Substitutions in a minibinder against an SMP-30/gluconolactonase/LRE family protein

The target is an SMP-30/gluconolactonase/LRE family protein from Pseudonocardiaceae.

Target sequence: MAANGTVYFTDPDFQRANRPDEMSGKTGVFRVTNGVVTLIDDTIRQPNGVQLSPDGKTLYVGGNASGKIYKYPVNADGSTGPRTDFAALGGTDGGTVDCAGNVYQVTYGDGKVNVFSPAGQRLGTISAGRNATNVAFGGPDRTTLYITSGTPSTGGNTGNFGLYSIGLNVPGWPY

Starting binder: ERKIADNIVARRDGDDIHYTQTDEDGVEHHAIAKKTADGYRLVMRDNPDVTIDFESEELAVTMITLIKPNPPN

All structures and changes in binding described here come from computation, not experiment.

The first step is D53Y, on a binder strand where D53 makes a backbone hydrogen bond with the target's T125. Predicted binding is about the same, so the starting design remains the parent, the best design so far. Tyrosine keeps the bond, which needs no particular side chain.

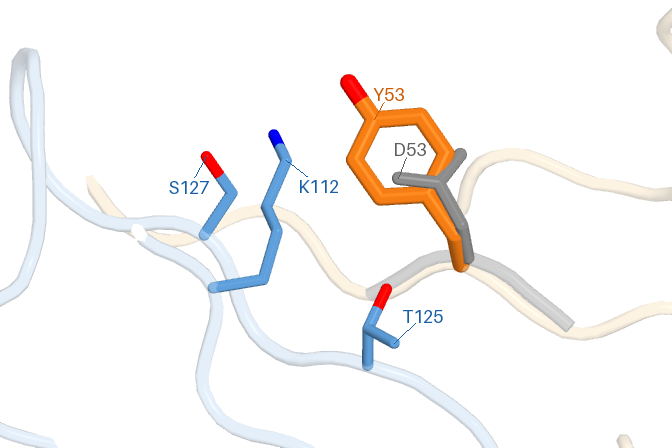
D53Y near the target's K112, T125 and S127, with the old side chain gray, the new one orange and target residues blue. The close-ups each come from a single predicted structure, whose polar contacts are dashed; some don't hold up in repeat predictions, and the text doesn't count them.

Next come L59F and I67V. The binder's helix residue L59 rests against the target's Q121 and L123, while its loop residue I67 touches I166 and hydrogen-bonds to N169. The pair comes out behind in the prediction. F59 contacts the target's V115 and L123, but V67 has no lasting contact, and the binder's K68 loses its bond to target T143. A loosened loop may be the cause, though neither substitution is tested alone.

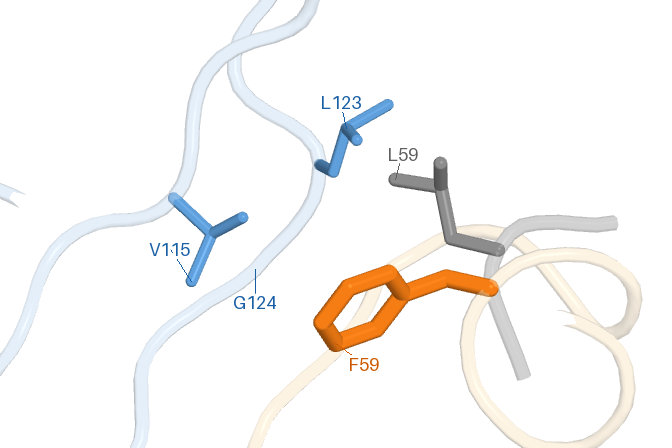
L59F by the target's V115, L123 and G124, with the old binder overlaid on the new pose.

D53E lengthens the acidic residue paired with the target's T125. The prediction hardly moves. Glutamate keeps the backbone bond and adds a salt bridge to target K112, which suggests that this position contributes mainly through its backbone.

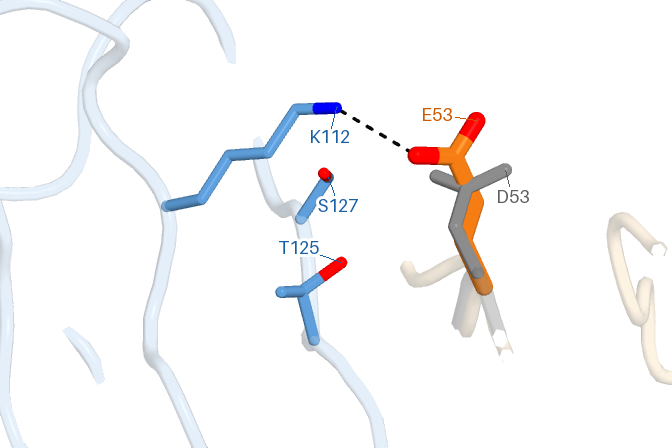
D53E with the target's K112, T125 and S127.

V50T puts a hydroxyl on a binder loop residue that leans on the target's I166. The result is a poorer predicted binder. Threonine contacts target A128 instead. It is about the size of valine, so its polarity is probably what suits the hydrophobic I166 less well.

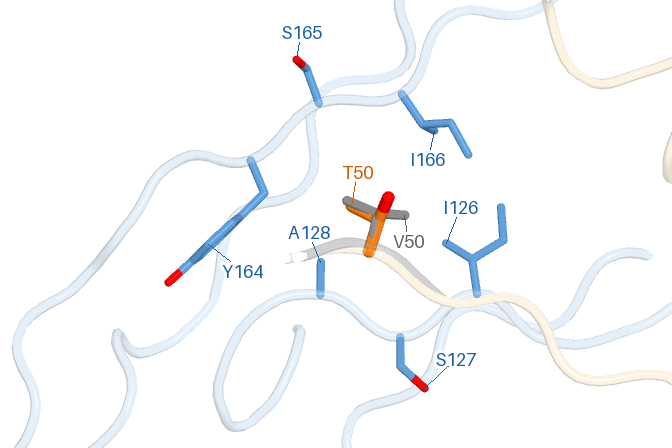
V50T among target residues I126 to A128 and Y164 to I166.

E55K reverses a binder loop charge that pairs with the target's R122, and L59D puts an acid where leucine meets target Q121 and L123. The design is level with the parent by the score. The salt bridge disappears and D59 only grazes the target, so neither original contact seems essential.

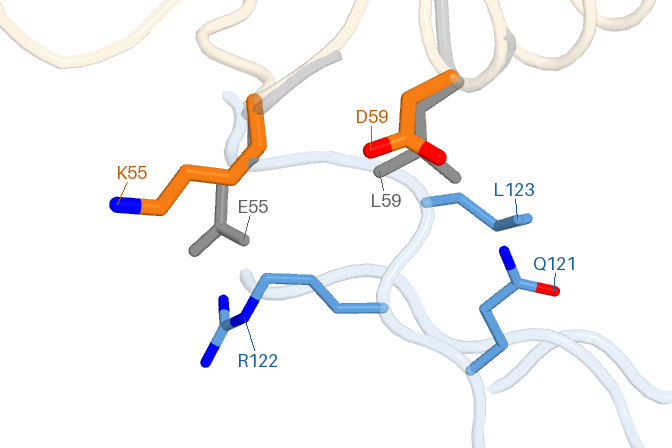
L59D and E55K beside the target's Q121, R122 and L123.

The following step combines E55F, at the same salt bridge, with L66M in the helix, where leucine touches the target's V170 and shares a backbone bond with N169. This design is inferior by the score. F55 lies along target R122 to G124, while M66 keeps the backbone bond but trades V170 for N102 and Y104. Losing the salt bridge was tolerated before, so the added ring or the shifted methionine is a likelier cause.

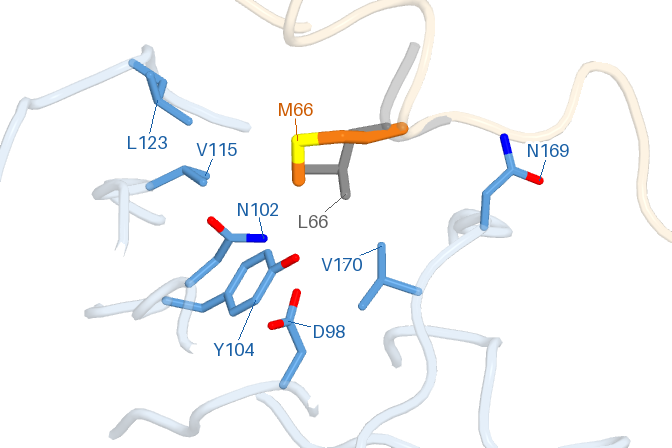
L66M with target residues including N102, Y104, N169 and V170.

T51V removes the hydroxyl from a binder strand residue whose backbone pairs with the target's S127. It falls behind the parent in the prediction. The pairing survives, but the binder's M44 and I67 lose target I166, and its L66 loses V170. Threonine may help set the alignment that those hydrophobic contacts need.

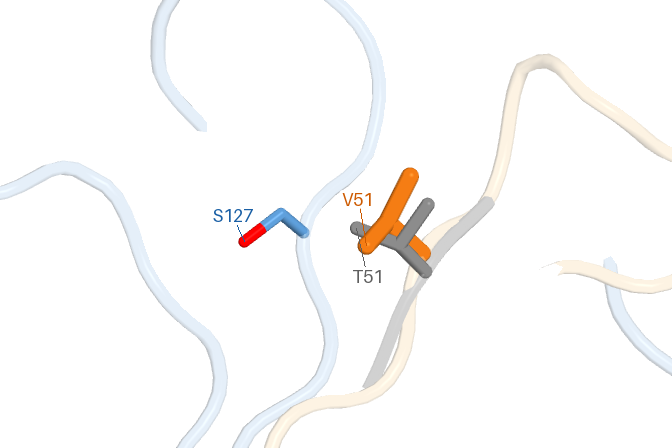
T51V next to the target's S127.

D53A and E55Q neutralize two binder acids, one backbone-bonded to the target's T125 and the other paired with R122. Predicted binding is essentially unchanged. Alanine keeps the backbone bond and glutamine makes no stable contact, further evidence that these charges are dispensable.

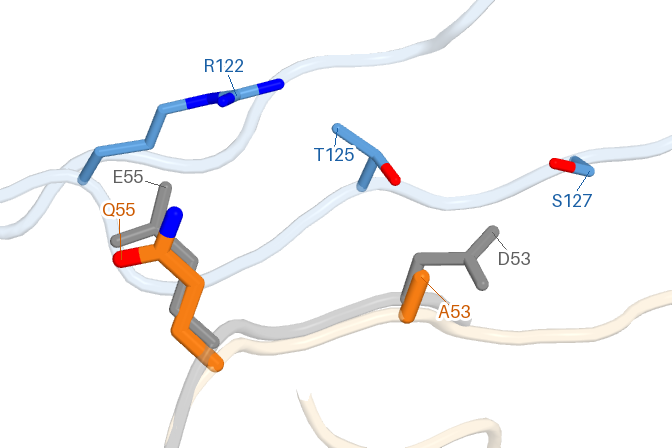
D53A and E55Q near the target's R122, T125 and S127.

N47M replaces a binder loop residue that hydrogen-bonds to the backbone of target S165, and M63Y replaces a helix residue resting on target L123. Together they make a far poorer predicted binder. M47 gives up the bond and touches I166, while Y63 only brushes the target. The binder's M44 and V50 lose I166 and its T62 loses L123, although D49 and L66 gain backbone bonds. Either the missing polar anchor or the bulky ring could be upsetting the packing.

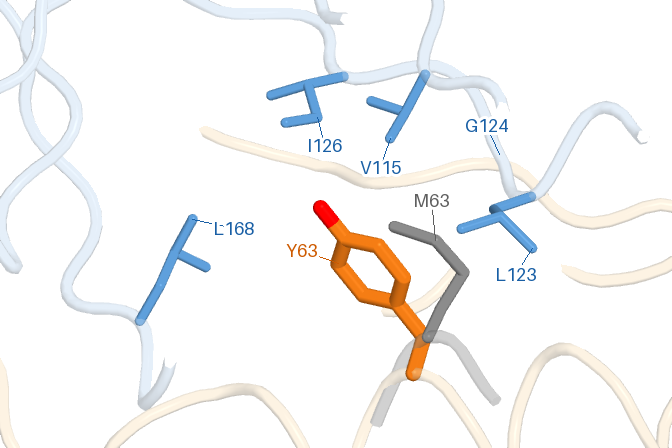
M63Y with the target's V115, L123, G124, I126 and L168.

I52K puts a charge on the binder strand where isoleucine lies against the target's I126. It comes out far behind in the prediction. The binder can no longer be placed reliably, so its new contacts are unknown. The cost of burying a lysine against a hydrophobic surface is a plausible explanation.

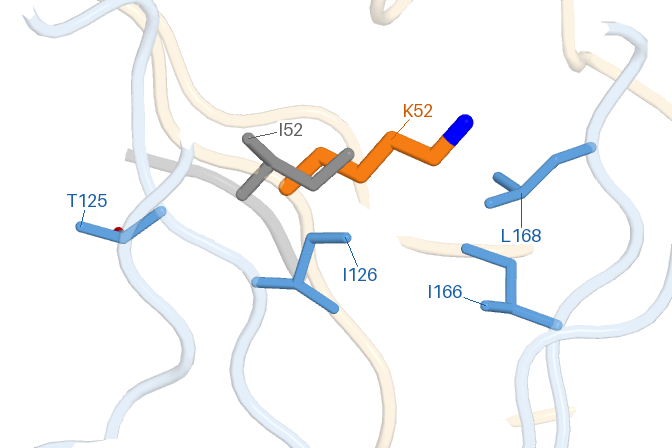
I52K and the target's T125, I126, I166 and L168.

Farther along that strand, F54W enlarges a ring that only skims the target's L123 and G124. The prediction is a tie with the parent. Tryptophan is just as marginal a contact, so the extra bulk apparently goes unused, and a new backbone bond from binder D49 to target G129 brings no evident gain.

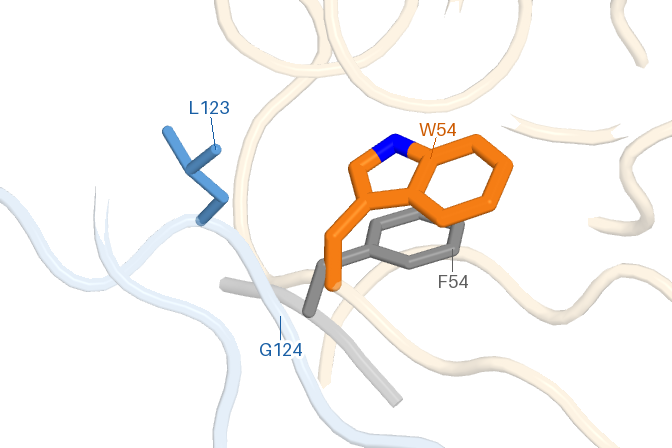
F54W beside the target's L123 and G124.

D49L changes a binder loop residue lying on the target's Y164, and D53N changes the backbone partner of T125. By the score, the pair is inferior. Both contacts persist, but the binder's I67 loses target I166. Since position 53 has accepted varied side chains, suspicion falls on D49L, though it is not isolated.

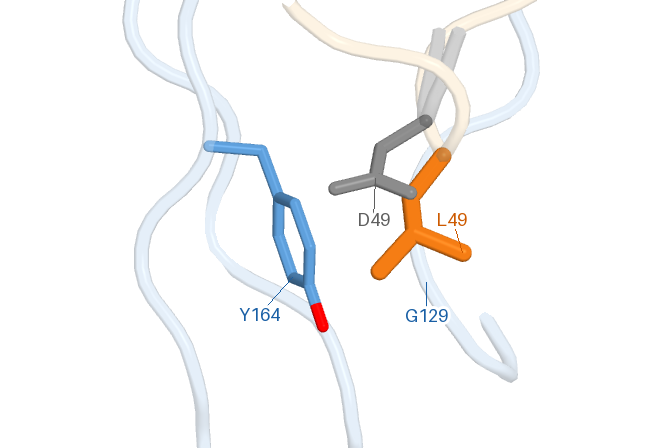
D49L near the target's G129 and Y164.

T62R places a long, charged side chain at a helix position touching the target's L123. It makes little difference to predicted binding. Arginine keeps that contact and adds a hydrogen bond to target Q121, perhaps worth little more than the bonds to water it replaces.

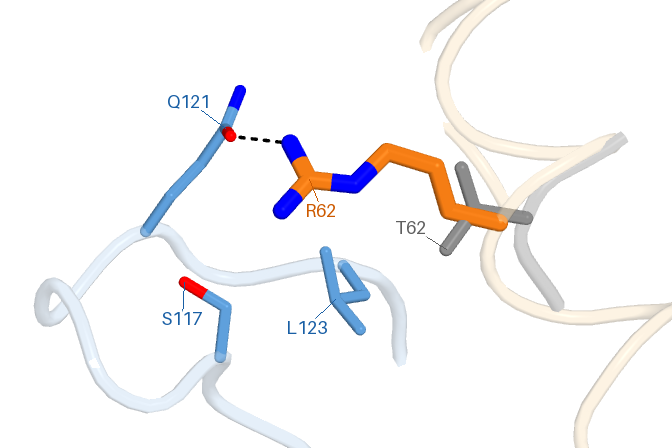
T62R with the target's S117, Q121 and L123.

H18V and K34R alter two binder strands at positions with no consistent target contact. The design is a better predicted binder and becomes the parent, carrying both substitutions forward. Neither new residue engages the target, so contacts do not explain the gain. An effect on the binder's own fold is possible, but cannot be assigned to either substitution.

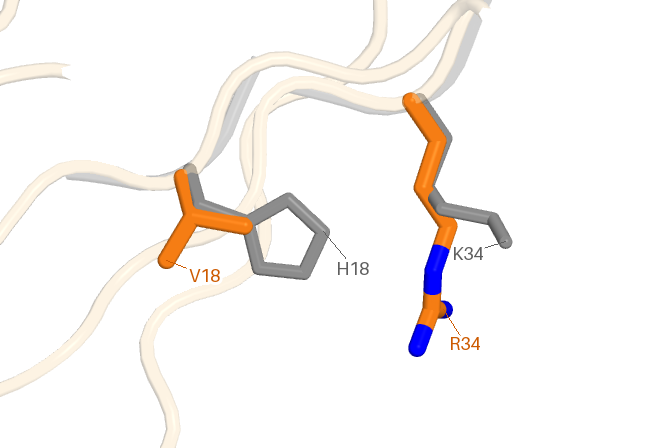
H18V and K34R, with no target residue close enough to draw.

P71Y changes a loop proline near the binder's C terminus that has no settled contact with the target. The variant draws level in the prediction and is not kept. Tyrosine reaches the target's G167, but that contact may be too small to matter, or may be offset by losing proline's rigidity.

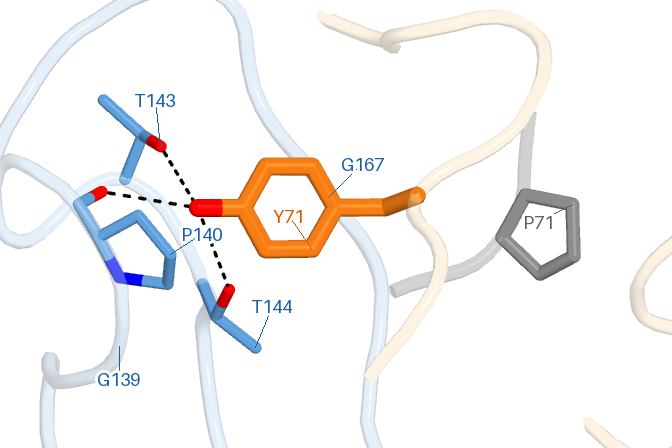
P71Y among the target's G139, P140, T143, T144 and G167.

F54V shrinks the strand residue that lightly touches the target's L123 and G124. It comes out ahead in the prediction and joins the parent. Valine touches the same residues just as lightly, so the contacts offer no explanation. Given that tryptophan changed little, valine's preference for strands may matter more here than contact area.

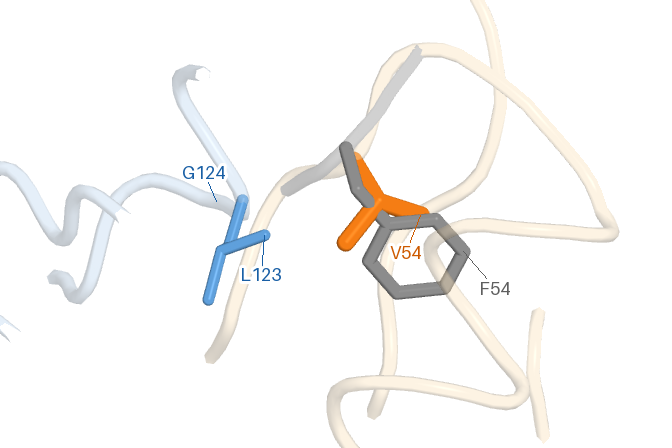
F54V beside the target's L123 and G124.

L59I changes a helix residue resting on the target's L123. It comes with K68F, at a loop lysine that hydrogen-bonds to target T143, pairs with the backbone of G167 and lies against G167 and L168. The combination is a poorer predicted binder and is dropped. I59 keeps L123, but F68 exchanges all of lysine's contacts for a backbone bond to N169, and the binder's I67 loses its own bond there. Binder I52 and M63 gain contacts with target G124 and V115, respectively. The lost lysine is the likelier cause, though the two substitutions are not separated.

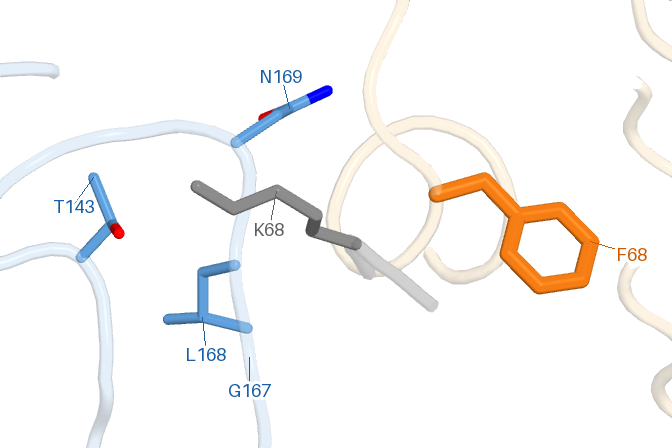
K68F with the target's T143, G167, L168 and N169.

The best design carries H18V, K34R and F54V. It is a far better predicted binder than the start, and its interface is modelled with confidence.

Final binder: ERKIADNIVARRDGDDIVYTQTDEDGVEHHAIARKTADGYRLVMRDNPDVTIDVESEELAVTMITLIKPNPPN

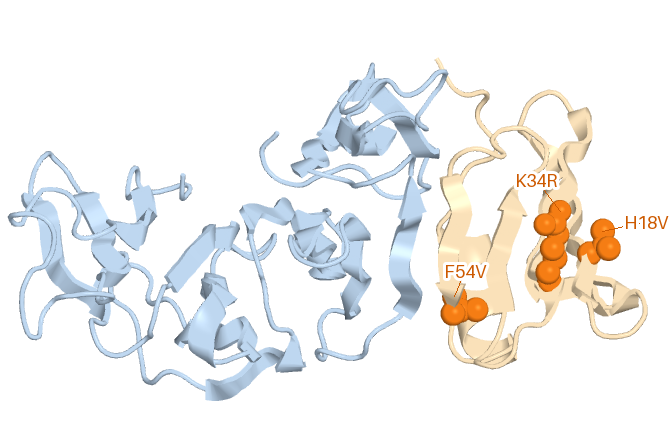
The final complex, with the target pale blue, the binder pale orange and side chains that differ from the start as orange spheres.

Against this target, the predictions favor a binder strand that pairs through the backbone at positions 51 and 53 with the target's S127 and T125, plus backbone bonds from binder residues 65 to 68 to the target's G167 and N169. Around these they favor hydrophobic packing: binder V50 and I67 on target I166, L66 on V170, and M63 on L123. The binder's polar N47 and K68, bonded to target S165 and T143, look worth keeping, as does D49 on Y164. Among these side chains, only V50 is tested alone. Along the pairing strand, the predictions prefer threonine at 51, a hydrophobic residue at 52 and valine over an aromatic ring at 54. Away from the interface, they favor V18 with R34.

Binder positions 53, 55, 59 and 62 tolerate some variety, and extra salt bridges or hydrogen bonds at 53 and 62 bring no predicted gain. The predictions argue most strongly against a charge at 52 and against N47M combined with M63Y. They also disfavor a polar residue at 50 and changes that disturb the contacts of residues 66 to 68.